The target is a translation elongation factor-like protein from the Patescibacteria group.

Target sequence: MLEIKDRKMTYQKVGKVVHFFDKILVAVIEATDGAIKVGDMVRIGEEGTGVEQKVESMQVEHAQVDGVAKGKEAALKVTAAVKTGDVVYKVKE

Starting nanobody, numbered sequentially along the chain: QVQLVESGGGLVQAGGSLRLSCAASGYLGDDSNIGWYRQAPGKERELVAGIGLYRGRTYYADSVKGRFTISRDNAKNTVYLQMNSLKPEDTAVYYCAARYVMAPEPDYWGQGTQVTVSS

All structures and binding effects described here, however believable, are computed predictions and have not been measured.

The first candidate is Y54W + T58S, and predicted affinity increases. In the binder's CDR2, Tyr54 lies against the target's His19 and Phe21. Trp54 keeps both and extends to Val18 and Val28, while the change from Thr58 to Ser gives up only a faint contact with target Glu61. The larger ring plausibly covers more of this mostly nonpolar strand surface, but the pairing leaves the credit uncertain. This candidate becomes the reference.

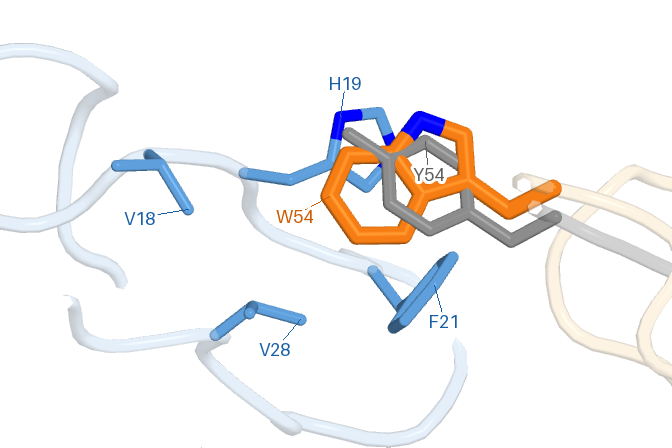
Y54W beside target Val18, His19, Phe21 and Val28, with the old side chain in gray, the new one in orange and target residues in blue. Dashes in these pictures mark polar contacts in a single prediction; a bond that most other predictions lack is treated as absent in the text.

With R55E + V101L, predicted binding is weaker. The binder's Arg55 forms a salt bridge with target Glu73, whereas Glu55 brings a like charge and finds no lasting partner. In CDR3, Leu101 rests on target Phe21 just as Val101 does. The binder's Met102 gains a backbone hydrogen bond to target Gln59, and its Tyr59 loses contact with target His62. The charge reversal is the likelier cause, though it is not isolated here.

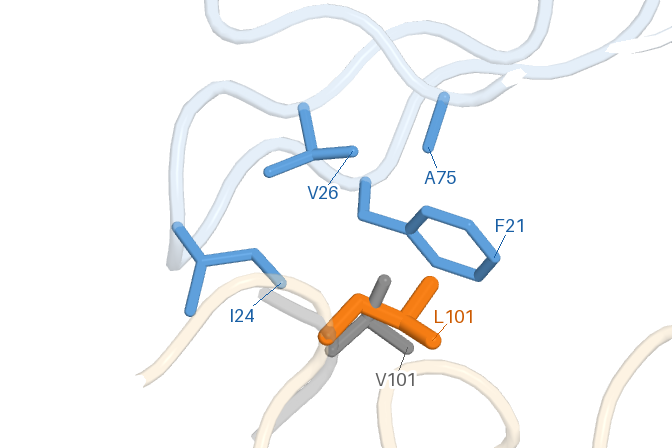
V101L with target Phe21, Ile24, Val26 and Ala75.

Y100F is predicted to be harmless, with no clear gain. Either ring at this CDR3 position leans on the target's Ile24, which suggests that the contact depends on the nonpolar ring and has little use for the hydroxyl. A hydrogen bond also appears between binder Arg99 and target His62, without changing the outcome. The reference keeps Tyr100.

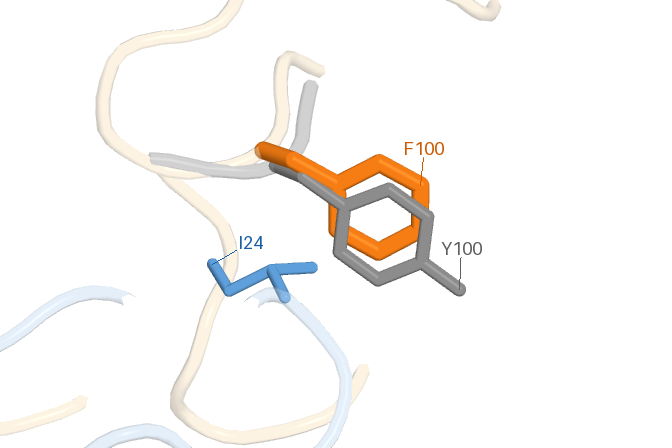
Y100F next to target Ile24.

D30I comes out far behind in the prediction. Asp30, in the binder's CDR1, only grazes the target's His19 and Phe21, yet with Ile30 the nanobody can no longer be placed reliably on the target. Such light contacts do not explain so large a loss. Aspartate may help shape the loop, or a branched nonpolar side chain may fit poorly here.

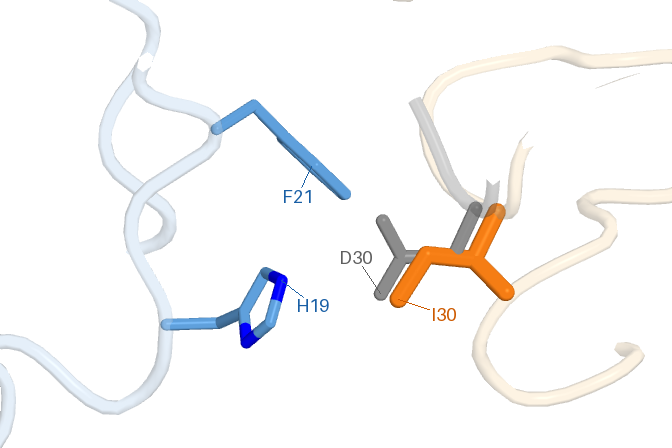
D30I near target His19 and Phe21.

For R99P, predicted affinity decreases. The binder's Arg99, in CDR3, has only a marginal contact with target His62. Pro99 meets target Ile24 instead, and the nanobody shifts: its Tyr100 leaves Ile24, and its Asn33 loses both a hydrogen bond and close contact with His62. A new hydrogen bond from binder Trp54 to target Glu73 does not make up the difference. Proline restricts the backbone, so it may be bending the loop away from a useful shape.

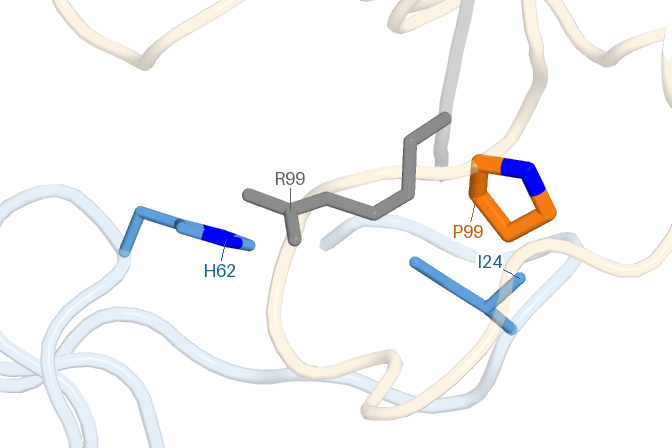
R99P with target Ile24 and His62.

Y27Q + M102Y is predicted to be very harmful. The binder's Tyr27, in CDR1, has no persistent contact with the target, but its Met102, in CDR3, nestles among target Val26, Ser57, Met58, Gln59, Ala75 and Leu76. After the swaps, no dependable binding arrangement emerges. A rigid tyrosine ring probably cannot follow the contours that flexible methionine fills, although an effect of Gln27 on CDR1 cannot be excluded.

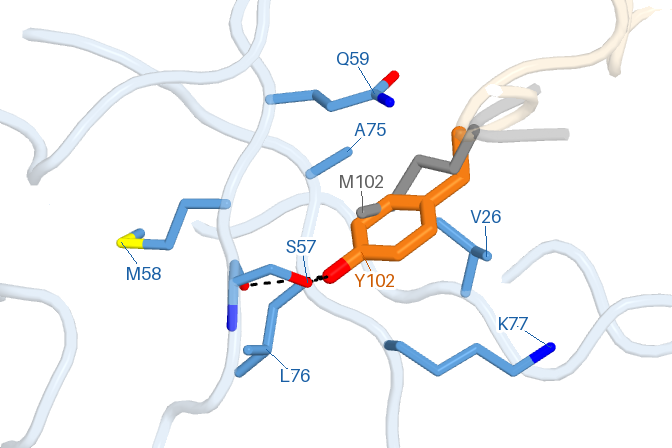
M102Y among target Val26, Ser57, Met58, Gln59, Ala75, Leu76 and Lys77.

I51V leaves predicted affinity about the same. Isoleucine and valine at this CDR2 position both just brush the target's His62. Trimming one carbon preserves the branched, nonpolar character of a residue that seems peripheral to the interface. Ile51 stays in the reference.

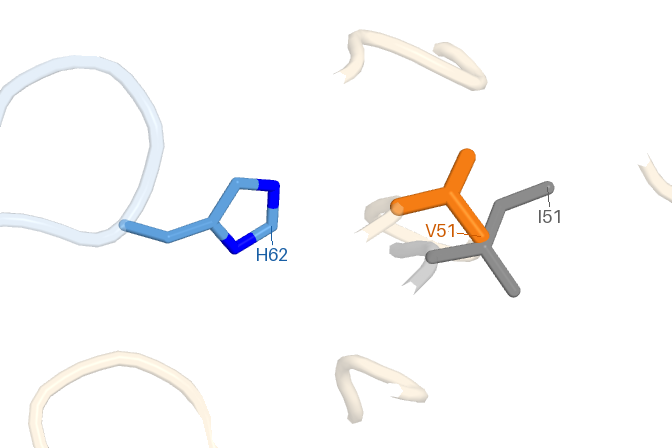
I51V near target His62.

The candidate G52T + R99S comes out level with the reference in the prediction. Neither Gly52 nor Thr52 in CDR2 engages the target consistently. Ser99 drops the arginine's faint contact with target His62, and binder Asn33 no longer nestles against that histidine. Unless the swaps offset each other, the long, positive side chain at binder position 99 appears dispensable. Neither swap is kept.

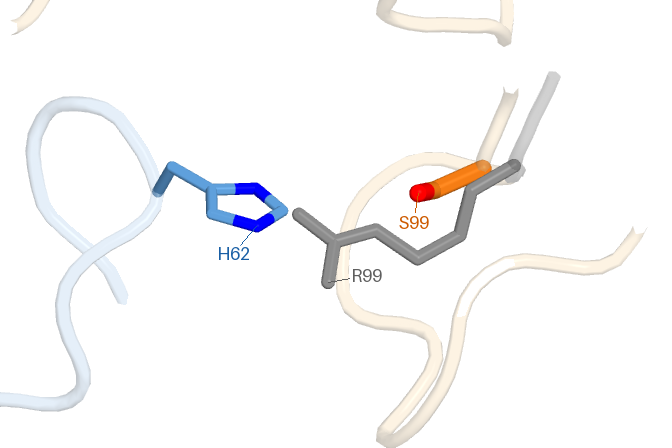
R99S near target His62.

Predicted binding is much weaker for W54S + M102S. The binder's Trp54 covers target Val18, His19, Phe21 and Val28, and its Met102 fills the site around target Val26, Met58 and Ala75. With serine at both positions, the modelled complex becomes too uncertain to read. Small polar side chains presumably leave both surfaces uncovered, but the loss cannot be divided between the swaps.

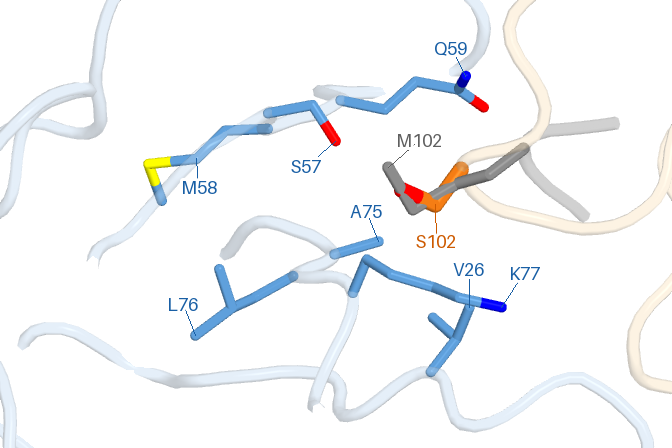
M102S among target Val26, Ser57, Met58, Gln59, Ala75, Leu76 and Lys77.

R55I comes out behind in the prediction. Isoleucine cannot replace the salt bridge from binder Arg55 to target Glu73, and the nanobody's placement becomes uncertain. This time the position changes alone. Both a negative and a nonpolar replacement have now appeared in candidates that fall behind, which points to the value of a positive charge within reach of Glu73.

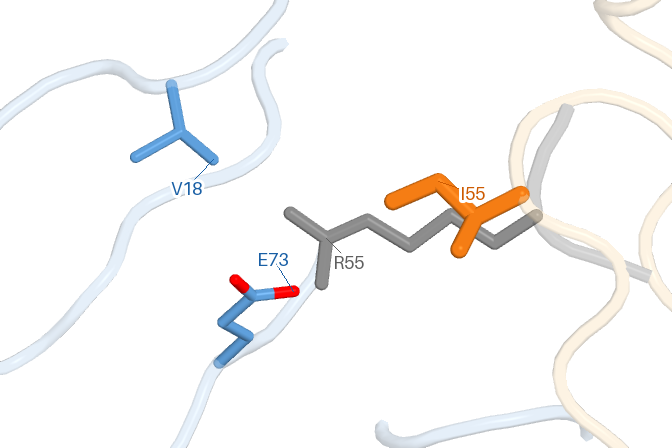
R55I with target Val18 and Glu73.

With G52P, predicted binding is essentially unchanged. The binder's Pro52 settles against target His62, a contact that glycine lacks, while binder Arg57 loses its salt bridge to target Glu73. The gain and loss may cancel, or both may be minor. The reference retains Gly52.

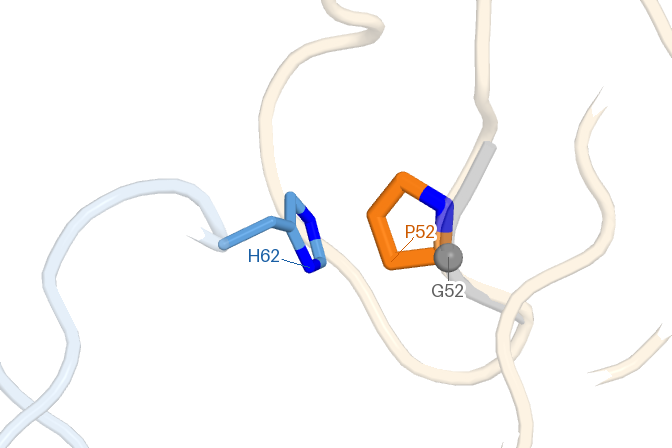
G52P beside target His62.

For D30L + R99M, predicted affinity decreases sharply. The original binder residues touch the target only lightly, Asp30 at His19 and Phe21 and Arg99 at His62, yet the candidate has no trustworthy modelled position on the target. Suspicion falls on Leu30, since isoleucine alone has a similar effect there and the candidate with Ser99 holds level. A contribution from Met99 remains possible.

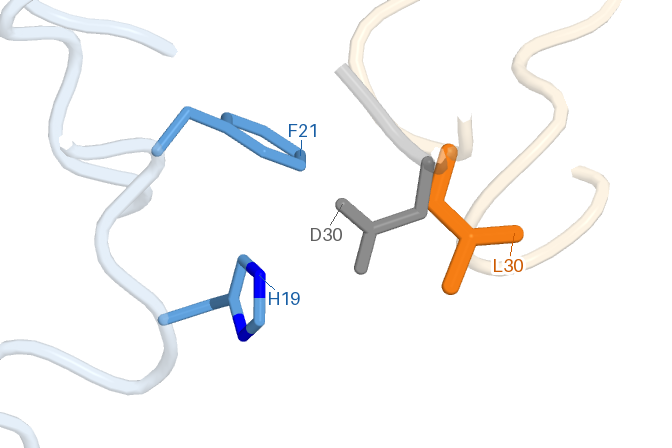
D30L near target His19 and Phe21.

D30G + R57S is predicted to be harmful. The binder's Gly30 still skims target Phe21 but no longer reaches His19. In CDR2, Ser57 gives up the arginine's contact with target Glu61 and its salt bridge to Glu73, and binder Val101 also comes away from Phe21. Either swap could be responsible. The loss is smaller than in the candidates with Ile30 or Leu30, so nonpolar bulk at that position may cost more than simply removing the aspartate.

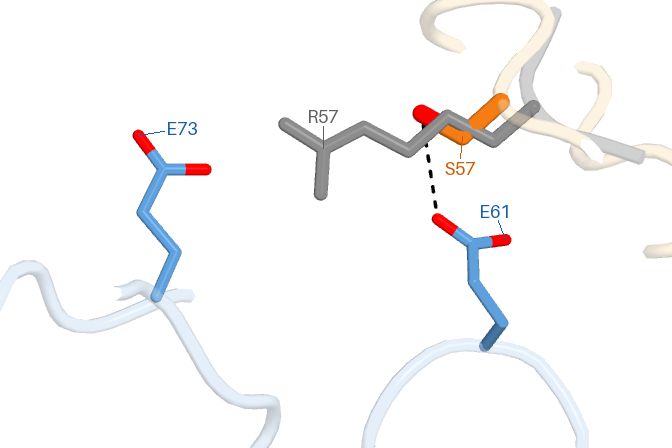
R57S with target Glu61 and Glu73.

W54Y + D107S makes no clear difference to predicted affinity. Back at binder position 54, tyrosine holds on to target His19 and Phe21 but lets go of Val18 and Val28. In CDR3, neither Asp107 nor Ser107 has a stable target contact. This weakens the case that tryptophan alone explains the first candidate's gain, and either aromatic ring may serve. The reference keeps Trp54 and Asp107.

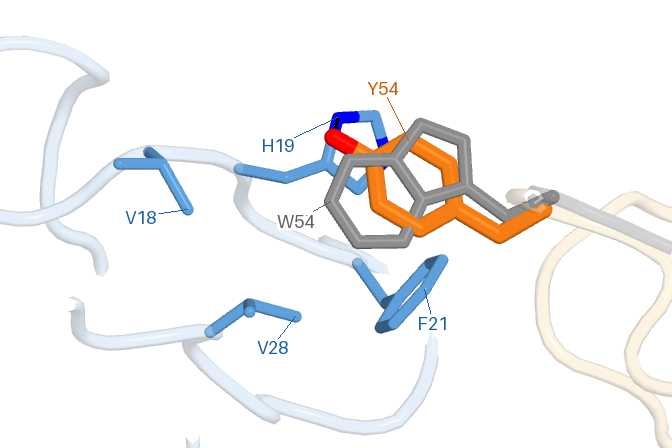
W54Y beside target Val18, His19, Phe21 and Val28.

N33E + R99T comes out far ahead in the prediction. In CDR1, Asn33 both rests against and hydrogen-bonds to target His62, and Glu33 retains only the hydrogen bond. Thr99 has no regular target contact, where arginine has a slight one. The contacts alone therefore do not explain the gain. A carboxylate may be a better partner for histidine, and removing the nearby arginine may leave it freer to serve that role, but neither swap is tested alone. Both enter the reference.

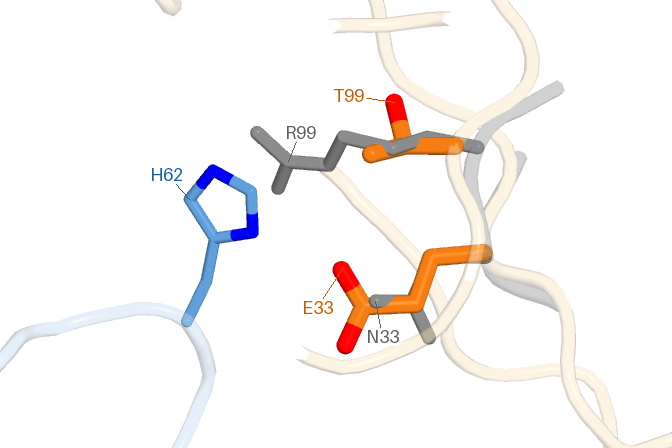
N33E + R99T with target His62.

With S32R, predicted binding is stronger. Neither serine nor arginine at this CDR1 position makes a sustained contact with the target, so no direct interaction accounts for the improvement. Arg32 sits between the binder's Asp31 and Glu33 and might steady the loop or temper its negative charge. The swap is carried forward.

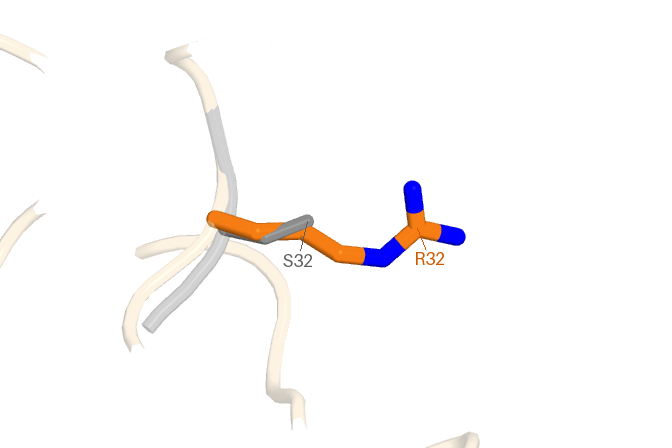
S32R, with no target residue close enough to be drawn.

The best design overall carries S32R + N33E + Y54W + T58S + R99T. It comes out far ahead of the starting nanobody in the prediction, and its interface is modelled with confidence.

Final sequence: QVQLVESGGGLVQAGGSLRLSCAASGYLGDDREIGWYRQAPGKERELVAGIGLWRGRSYYADSVKGRFTISRDNAKNTVYLQMNSLKPEDTAVYYCAATYVMAPEPDYWGQGTQVTVSS

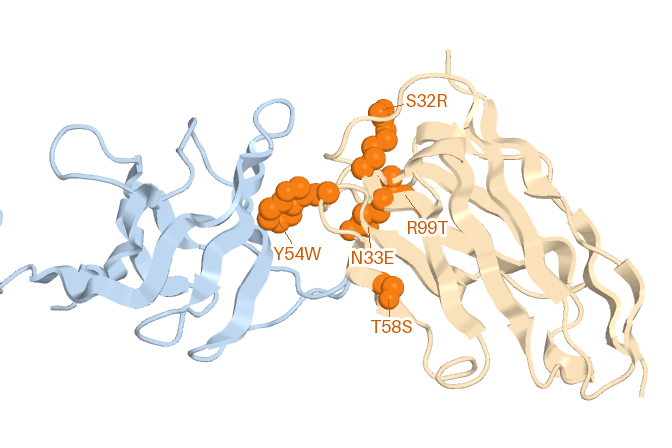
The whole final complex, with the target in pale blue, the binder in pale orange and the side chains that differ from the start as orange spheres.

The predictions favor a binder that covers the target's nonpolar strand surface and supplies polar partners around it. An aromatic ring at binder position 54 suits target His19 and Phe21, and in the final design Trp54 also reaches Val18 and Val28 and hydrogen-bonds to His19. The site lined by target Val26, Ser57 to Gln59 and Ala75 to Lys77 appears to want a flexible nonpolar side chain like Met102. The binder's Val101 rests on Phe21, its Asp31 on Phe21 and Ile24, and either tyrosine or phenylalanine at position 100 covers Ile24.

On the polar side, the predictions favor Arg55 opposite target Glu73, and Glu33 as a hydrogen-bond partner for target His62, in combination with Thr99. The binder's Tyr59 also hydrogen-bonds to His62 and lies against Glu61, while framework Leu47 adds a further contact with the histidine. Arg32 is predicted to help without a steady contact of its own.

They argue against isoleucine or leucine in place of the binder's Asp30, proline at 99 and loss of the positive charge at 55. Tyrosine or serine at 102, and serine at 54 or 57, also look best avoided, though each is seen only alongside another swap.